# Substitutions in a minibinder against a 4Fe-4S Mo/W bis-MGD-type domain-containing protein

The target was a 4Fe-4S Mo/W bis-MGD-type domain-containing protein from Synergistota.

Target sequence: MIEKEFTCVVCPNGCSIKVGYEEGTPPKLISAEGARCPRGKSWAKQEIENPMRTFSSSVIVSGGDFLEASVRLTKPIPLAKIFEVMAEIKKIRLAAPLAIGDVVLANPAGTETEVIVTRNVPVKRQAL

Starting binder: GRVDVELFKSEKVKKKLRELLKSIPDDMRLRIDGFYDKKYEPGMVNLIIAKNGKVKQFTNEGDENPKELDKAIAFVKQ

Backbone model:
């Protein structure tokens, strides 16, 4: 059994939570002490057994004022899925125009998140 | 859209990112993004580089042998 200490970030109390867990895929929480409320224990369990993360990335754009567009996830995904989702994002090629909020990838790697554009990319203008 | 190089723990990755950033001429466009988390080492760096009308993407996973960063540096220096 491995022991670890967290400072809970769920609420302003900042409880110190001492957890005992077993290694594995996924690791398994065995004990959690010091949580003042059920949310702190639930948070520690998730952090040990299935940590969730989000990120921003970018995609290549053709025909636009810019050669790339920023994107982000609409919801956090399992840490174990980050590379798979980034690999799907790296395959995306978009054509201008793009608008903030455009969904360019749905449910990547079965994570039930969306990848959305976070900058406008107008069509490249030619002088008339 | 800049990435703080100091967020990566690998000295090999950080050194190559610093070299790349110093090598970028003003007429070249560069986008760096990536992912790093202390529970998910070795991490991932993604680069989109535009040079002479060509756009290339380089993705480096891990910190022991950052070959994709070497390719990016070579592309910038051509």

All structures and outcomes below were predicted by computation, and none was tested by experiment.

## 1. p.Asp33Leu/p.Gly43Ile

The p.Asp33Leu/p.Gly43Ile mutant was predicted to bind the target worse than the starting design, which remained the incumbent. Binder Asp33, in the first strand, had hydrogen-bonded to target Ser57 and Ser58, while binder Gly43 only grazed target Phe83. A leucine side chain cannot make such bonds, but the mutant could not be placed reliably on the target, so the cause stayed uncertain.

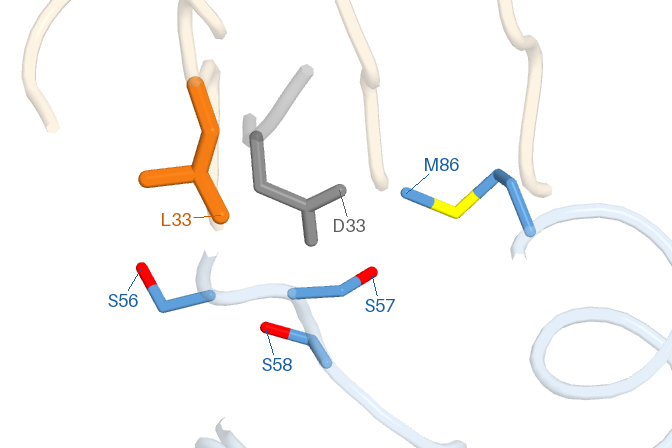
The p.Asp33Leu site, with the old side chain in gray, the new one in orange, and target Ser56, Ser57, Ser58 and Met86 in blue. Here and below, any dashes link polar atoms that lie close in one sampled model; a bond that most other predictions lack is treated as absent in the text.

## 2. p.Glu6Asp/p.Tyr40Asn/p.Gln57Trp

Carrying p.Glu6Asp/p.Tyr40Asn/p.Gln57Trp, the design was expected to bind more weakly than the incumbent. Binder Tyr40 had rested against target Leu79 and Phe83, and binder Gln57 had hydrogen-bonded to the backbone of target Lys90; binder Glu6 had no stable contact. Asparagine offers less hydrophobic surface and tryptophan needs more room, but no dependable pose emerged to support either explanation.

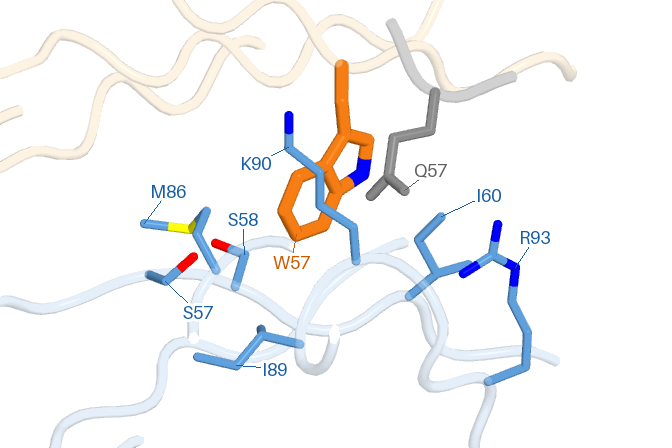
The p.Gln57Trp substitution with target Ile60, Met86, Ile89, Lys90 and Arg93.

## 3. p.Leu7Lys/p.Met28Gln

For p.Leu7Lys/p.Met28Gln, binding was expected to hold, and the incumbent stayed. Neither binder loop position engaged the target consistently before or after, which probably explained why polar side chains were tolerated. A new contact between binder Phe35 and target Phe83 brought no evident benefit.

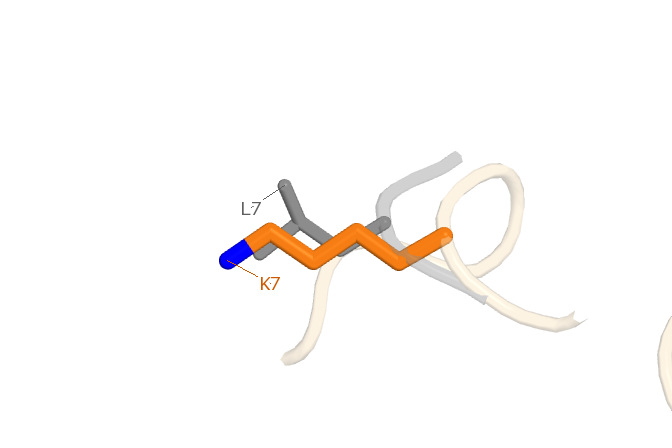
The p.Leu7Lys substitution, with no target residue near enough to draw.

## 4. p.Lys39Tyr/p.Pro42Ile

For the p.Lys39Tyr/p.Pro42Ile mutant, predicted affinity rose sharply, and it became the incumbent. Binder Lys39 had formed a salt bridge with target Glu47, but sat near the like charges of target Lys4 and Arg53. The neutral tyrosine instead lay against target Phe6 and made backbone-mediated hydrogen bonds with Lys4 and Thr7 on the same target strand. Binder Ile42 reached target Leu79 and Phe83, where proline had made no lasting contact.

Binder Tyr40 also traded target Phe83 for Pro51 and the Glu47 backbone, and some contact with target Lys90 was lost. Less charge repulsion and more hydrophobic burial were both plausible causes of the gain, but neither substitution was tested alone.

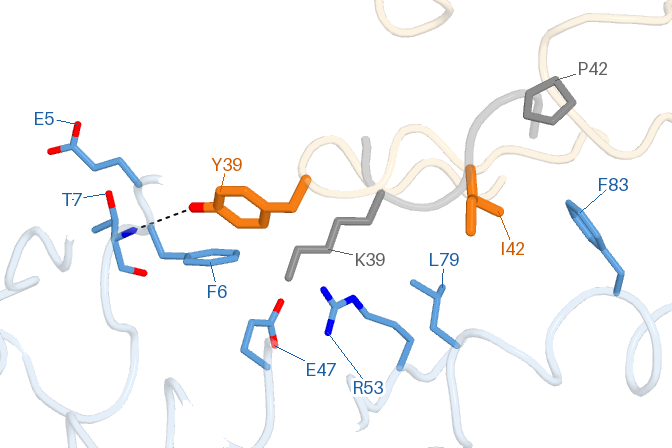
The p.Lys39Tyr/p.Pro42Ile pair with target Phe6, Thr7, Glu47, Arg53, Leu79 and Phe83.

## 5. p.Gly43Ser

Under p.Gly43Ser, the modelled interface became stronger, and the serine was carried forward. Both residues merely brushed target Phe83, so the contacts did not explain the gain. Serine is less flexible than glycine and generally suits strands better, so it may have steadied the binder's second strand.

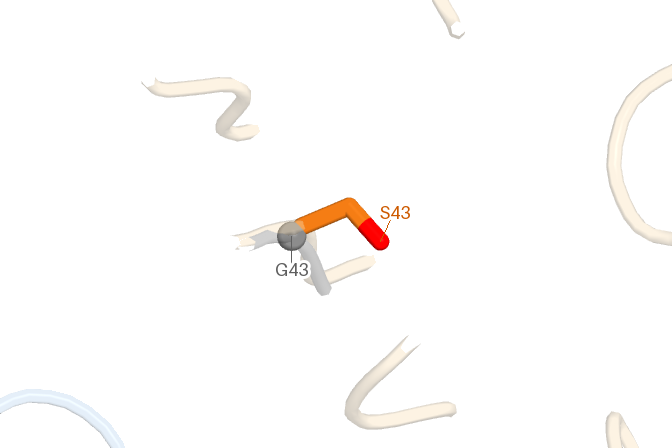
The p.Gly43Ser substitution, with no target residue close enough to show.

## 6. p.Asn46Leu/p.Glu61Ile

In short, p.Asn46Leu/p.Glu61Ile pushed predicted binding far below that of the incumbent. Binder Asn46 had hydrogen-bonded to target Ser57 and touched target Met86; leucine only leaned on the serine. Binder Ile61 lost the contact that glutamate had made with target Phe83. A new salt bridge from the binder's Glu68 to target Lys90 did not compensate. Depriving the target serine of a polar partner may have contributed.

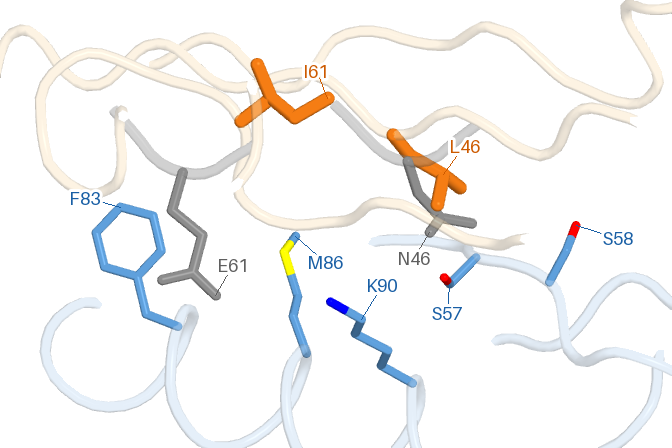
The p.Asn46Leu/p.Glu61Ile pair with target Ser57, Ser58, Phe83, Met86 and Lys90.

## 7. p.Gly34Ala/p.Lys54Glu/p.Asn60Gln

The p.Gly34Ala/p.Lys54Glu/p.Asn60Gln mutant was predicted to be a better binder than the incumbent, and all three substitutions were kept. None of these binder strand positions held a contact with the target before or after. The benefit may have come through the binder's fold or overall charge, and could not be assigned to any one change.

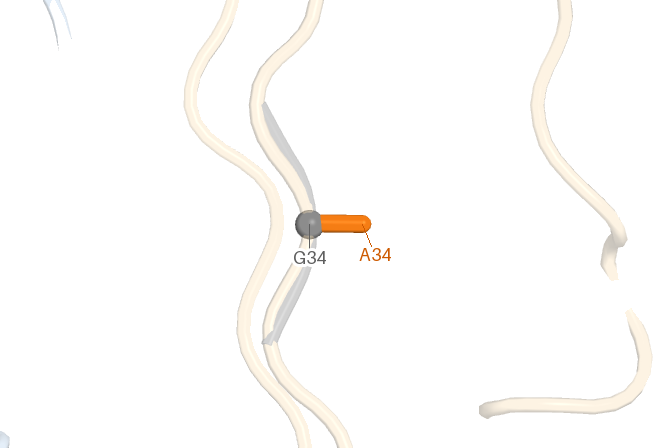
The p.Gly34Ala substitution, with no target residue within drawing range.

## 8. p.Arg29Glu/p.Arg31Thr

Carrying p.Arg29Glu/p.Arg31Thr, the design was computed to bind much more weakly than the incumbent. Binder Arg29 had formed a salt bridge with target Glu68, whereas glutamate only skimmed target Leu67. Binder Thr31 still touched target Glu68, as arginine had, but the hydrogen bond from binder Asn46 to target Ser57 vanished. Removing two positive charges beside an acidic residue was a possible cause, though this mutant could not separate their roles.

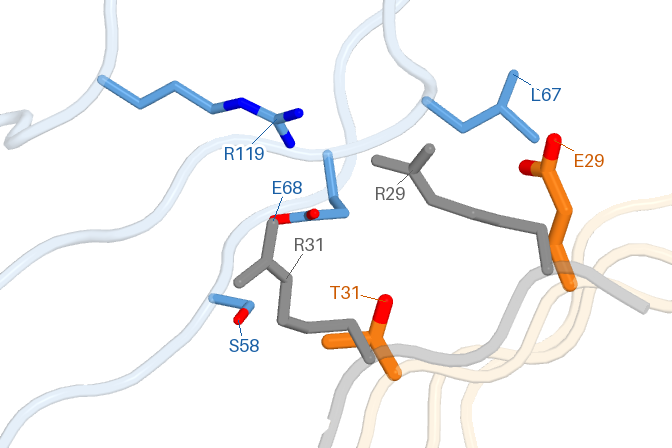
The p.Arg29Glu/p.Arg31Thr pair with target Ser58, Leu67, Glu68 and Arg119.

## 9. p.Arg31Leu

For p.Arg31Leu, binding was expected to fall steeply from the incumbent's level. Leucine still lay against target Glu68, yet binder Met44 lost target Phe55, and binder Asn46 lost target Ser57 and Met86. This single substitution isolated the importance of binder Arg31. Its long, positive side chain may have complemented the target glutamate and helped seat the rest of the sheet.

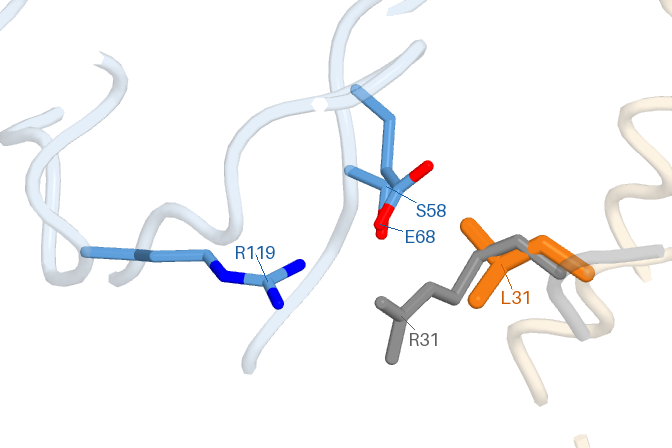
The p.Arg31Leu substitution with target Ser58, Glu68 and Arg119.

## 10. p.Arg2Pro/p.Arg31Thr/p.Pro66Val

For the p.Arg2Pro/p.Arg31Thr/p.Pro66Val mutant, computed affinity fell relative to the incumbent. Binder loop positions 2 and 66 had no persistent target contact in either form. Binder Thr31 stayed against target Glu68, but binder Met44 and Asn46 lost the same contacts as in the preceding mutant. That resemblance suggested, without proving, that the missing Arg31 was again responsible.

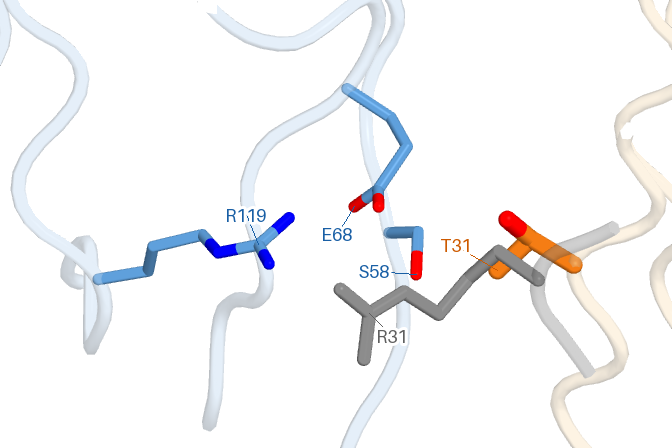
The p.Arg31Thr substitution with target Ser58, Glu68 and Arg119.

## 11. p.Met28Gln/p.Arg29Glu

Under p.Met28Gln/p.Arg29Glu, the predicted interface became neither appreciably stronger nor weaker, and the incumbent stayed. Binder position 28 remained unengaged, while position 29 gave up its salt bridge with target Glu68 and settled against target Leu67. The arginine had also been near target Arg119, so attraction and repulsion may have roughly cancelled. This pointed to position 31 as the likelier source of the loss in mutant 8.

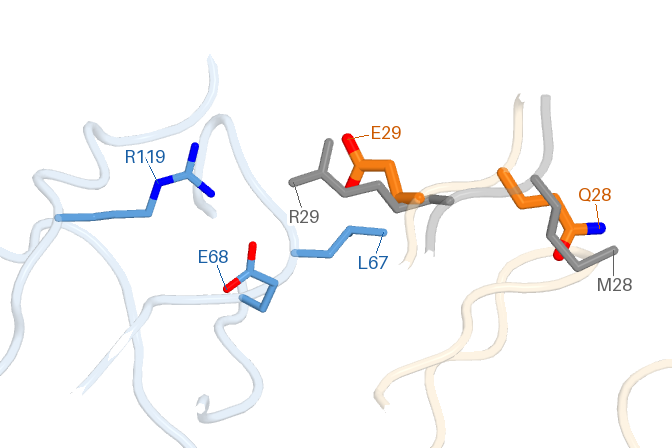
The p.Met28Gln/p.Arg29Glu pair with target Leu67, Glu68 and Arg119.

## 12. p.Ile42Tyr/p.Met44Glu/p.Glu61Leu

Taken together, p.Ile42Tyr/p.Met44Glu/p.Glu61Leu drove predicted binding far below the incumbent's. Binder Met44 had nestled among target Phe55, Ile82, Phe83 and Met86; glutamate retained only Met86 and paired with target Lys90. Binder Tyr42 kept target Phe83 but lost Leu79, while binder Leu61 still touched that phenylalanine. A charged side chain probably suited this hydrophobic patch poorly, although the other substitutions may have shared the blame.

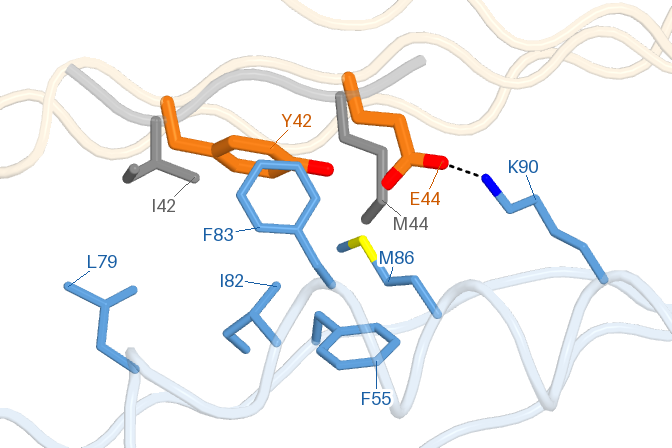
The p.Ile42Tyr/p.Met44Glu pair with target Phe55, Leu79, Ile82, Phe83, Met86 and Lys90.

## 13. p.Arg31Leu/p.Asp37Glu/p.Asn46Asp

The p.Arg31Leu/p.Asp37Glu/p.Asn46Asp mutant was modelled as a much worse binder than the incumbent. Binder Glu37 preserved the salt bridge with target Arg53 and also reached target Leu79, but binder Asp46 let go of target Ser57 and Met86. Since p.Arg31Leu had been very costly alone, the result said little about the other two substitutions.

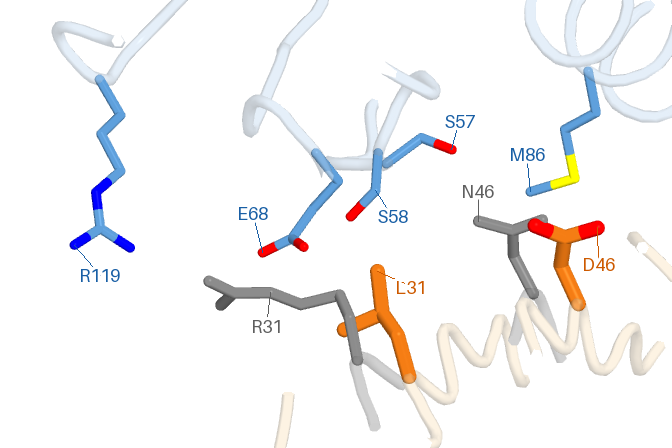
The p.Arg31Leu/p.Asn46Asp pair with target Ser57, Ser58, Glu68, Met86 and Arg119.

## 14. p.Asp33Thr/p.Tyr40Trp

Carrying p.Asp33Thr/p.Tyr40Trp, the design was predicted to bind about as well as the incumbent, which was retained. Binder Thr33 stayed against target Ser57 but lost aspartate's hydrogen bonding to target Ser58. Binder Trp40 kept the tyrosine's contacts and spread onto target Lys4, Tyr21 and Ile48. The larger ring may have offset the lost bonding, or both changes may have mattered little.

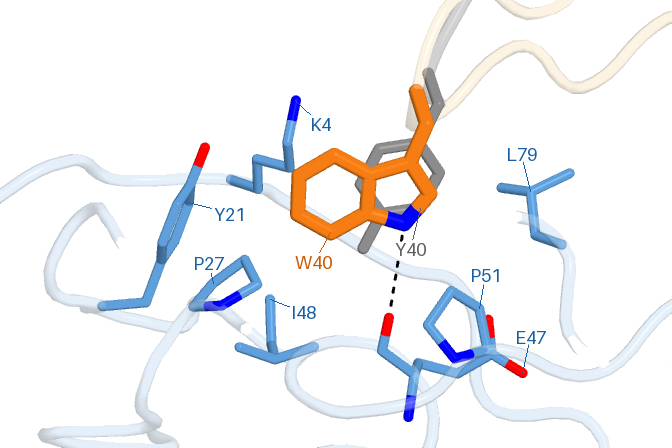
The p.Tyr40Trp substitution with target Lys4, Tyr21, Glu47, Ile48, Pro51 and Leu79.

## 15. p.Phe35Leu/p.Asn46Ser/p.Gln57Met

For p.Phe35Leu/p.Asn46Ser/p.Gln57Met, binding was expected to drop far below the incumbent's. Binder Phe35 had covered target Arg53, Phe55, Leu79 and Ile82, of which leucine reached only Ile82. Binder Ser46 kept none of asparagine's contacts, while binder Met57 stayed on target Lys90 and added Ile60. The two smaller side chains probably left the middle of the interface underfilled.

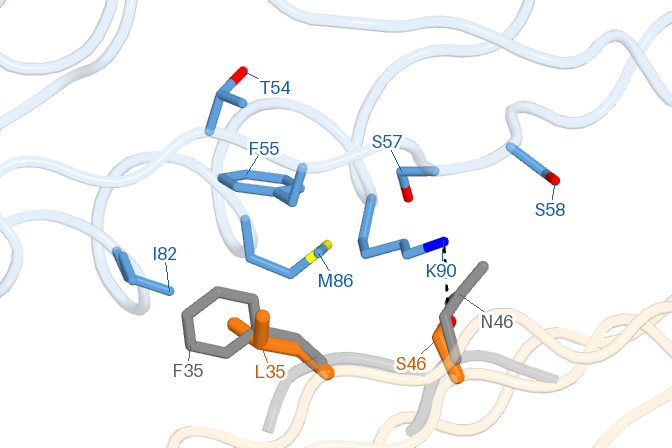
The p.Phe35Leu/p.Asn46Ser pair with target Phe55, Ser57, Ser58, Ile82 and Met86.

## 16. p.Arg31Phe/p.Lys56Thr

For the p.Arg31Phe/p.Lys56Thr mutant, predicted affinity fell sharply relative to the incumbent. Binder Phe31 still met target Glu68, and binder position 56 lost only a glancing touch on target Ile60. Once more, binder Met44 left target Phe55 and binder Asn46 left target Ser57 and Met86. Aromatic bulk apparently could not stand in for arginine.

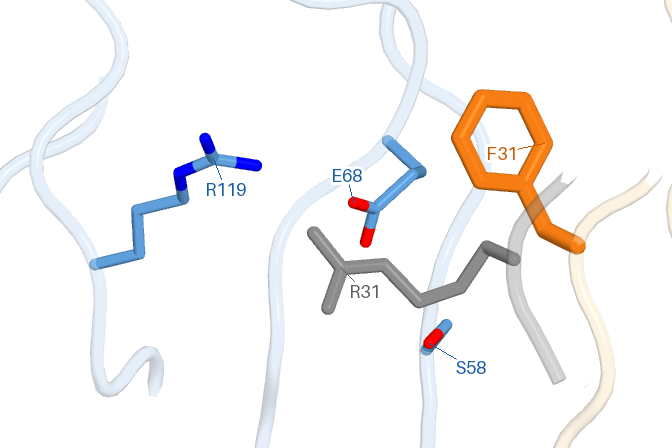
The p.Arg31Phe substitution with target Ser58, Glu68 and Arg119.

## 17. p.Arg29Phe

Under p.Arg29Phe, the computed interface became weaker than the incumbent's. The ring lay against target Leu67 and Glu68 in place of the salt bridge, while binder Asn46 lost target Ser57 and Met86, and binder Ile48 lost target Val59. Because glutamate had been tolerated here in mutant 11, a disturbance caused by the ring was a likelier explanation than the missing positive charge.

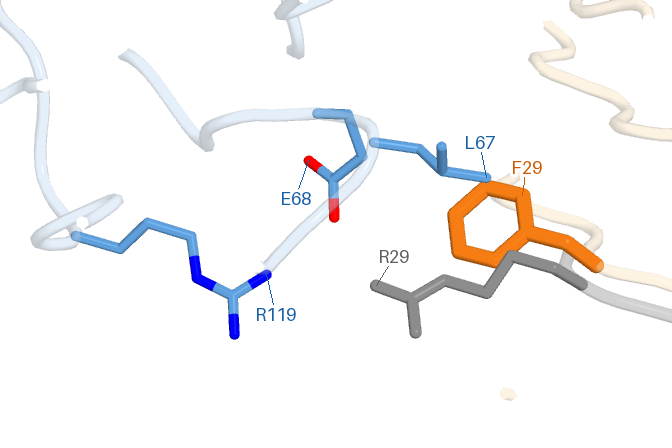
The p.Arg29Phe substitution with target Leu67, Glu68 and Arg119.

## 18. p.Arg31Ile/p.Gln57His

Put simply, p.Arg31Ile/p.Gln57His pushed predicted binding steeply downward from the incumbent. Binder Arg31 had rested on target Glu68, and binder Gln57 on target Lys90. The mutant gave no trustworthy pose, so its contacts were unknown. The loss agreed with the other replacements of Arg31, though a contribution from histidine could not be excluded.

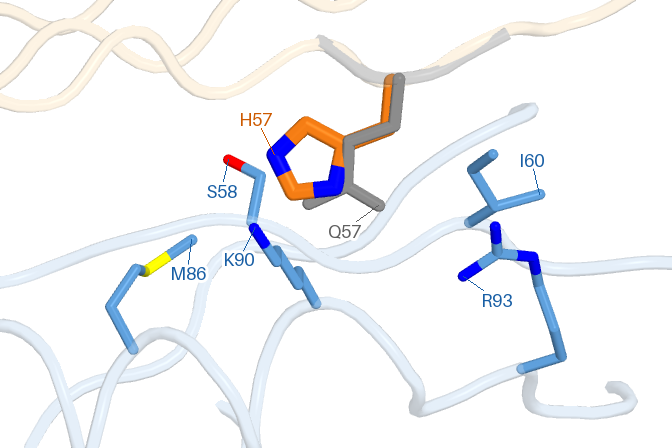
The p.Gln57His substitution, laid onto the earlier design's pose, with target Ser58, Ile60, Met86, Lys90 and Arg93.

## The resulting design and what the predictions favored

The best design was mutant 7, which carried p.Gly34Ala/p.Lys39Tyr/p.Pro42Ile/p.Gly43Ser/p.Lys54Glu/p.Asn60Gln relative to the start. It was predicted to bind far better than the starting design, with a confidently modelled interface.

Final binder: GRVDVELFKSEKVKKKLRELLKSIPDDMRLRIDAFYDKYYEISMVNLIIAKNGEVKQFTQEGDENPKELDKAIAFVKQ

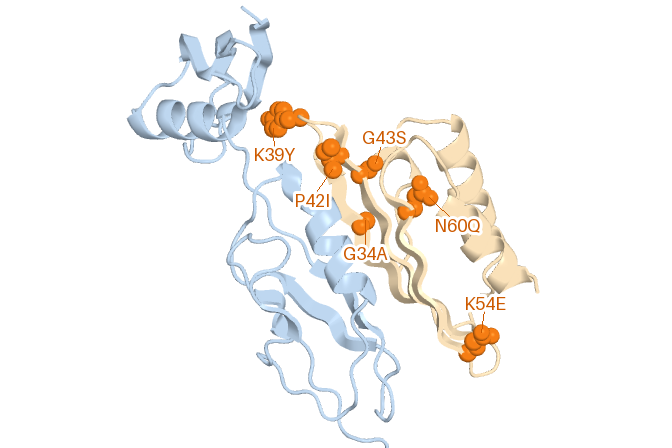
The whole final complex, with the target in pale blue, the binder in pale orange, and side chains that differ from the start as orange spheres.

The predictions favored hydrophobic side chains over target Phe55, Leu79, Ile82, Phe83 and Met86, supplied by binder Phe35, Ile42 and Met44. They also favored aromatic residues in the binder's adjoining loop: Tyr39 arrived with Ile42 in the largest gain, and position 40 accommodated tyrosine or tryptophan. Binder Ile48 and Val55 covered a second hydrophobic area around target Ile60.

Among polar binder residues, the clearest preference was for Arg31 beside target Glu68, since every mutant lacking it fared worse. So did every mutant replacing binder Asn46, the hydrogen-bond partner of target Ser57, although that position was never changed alone. An acidic residue at binder position 37 paired with target Arg53. Away from the main contacts, the predictions favored serine over glycine at binder position 43, and binder Ala34, Glu54 and Gln60 as a group.

The predictions argued directly against leucine at binder position 31 and phenylalanine at 29. With less certainty, because the changes came in combination, they argued against shrinking binder Phe35, putting a charge at position 44, or placing leucine at 33 or 46 opposite the target's serines.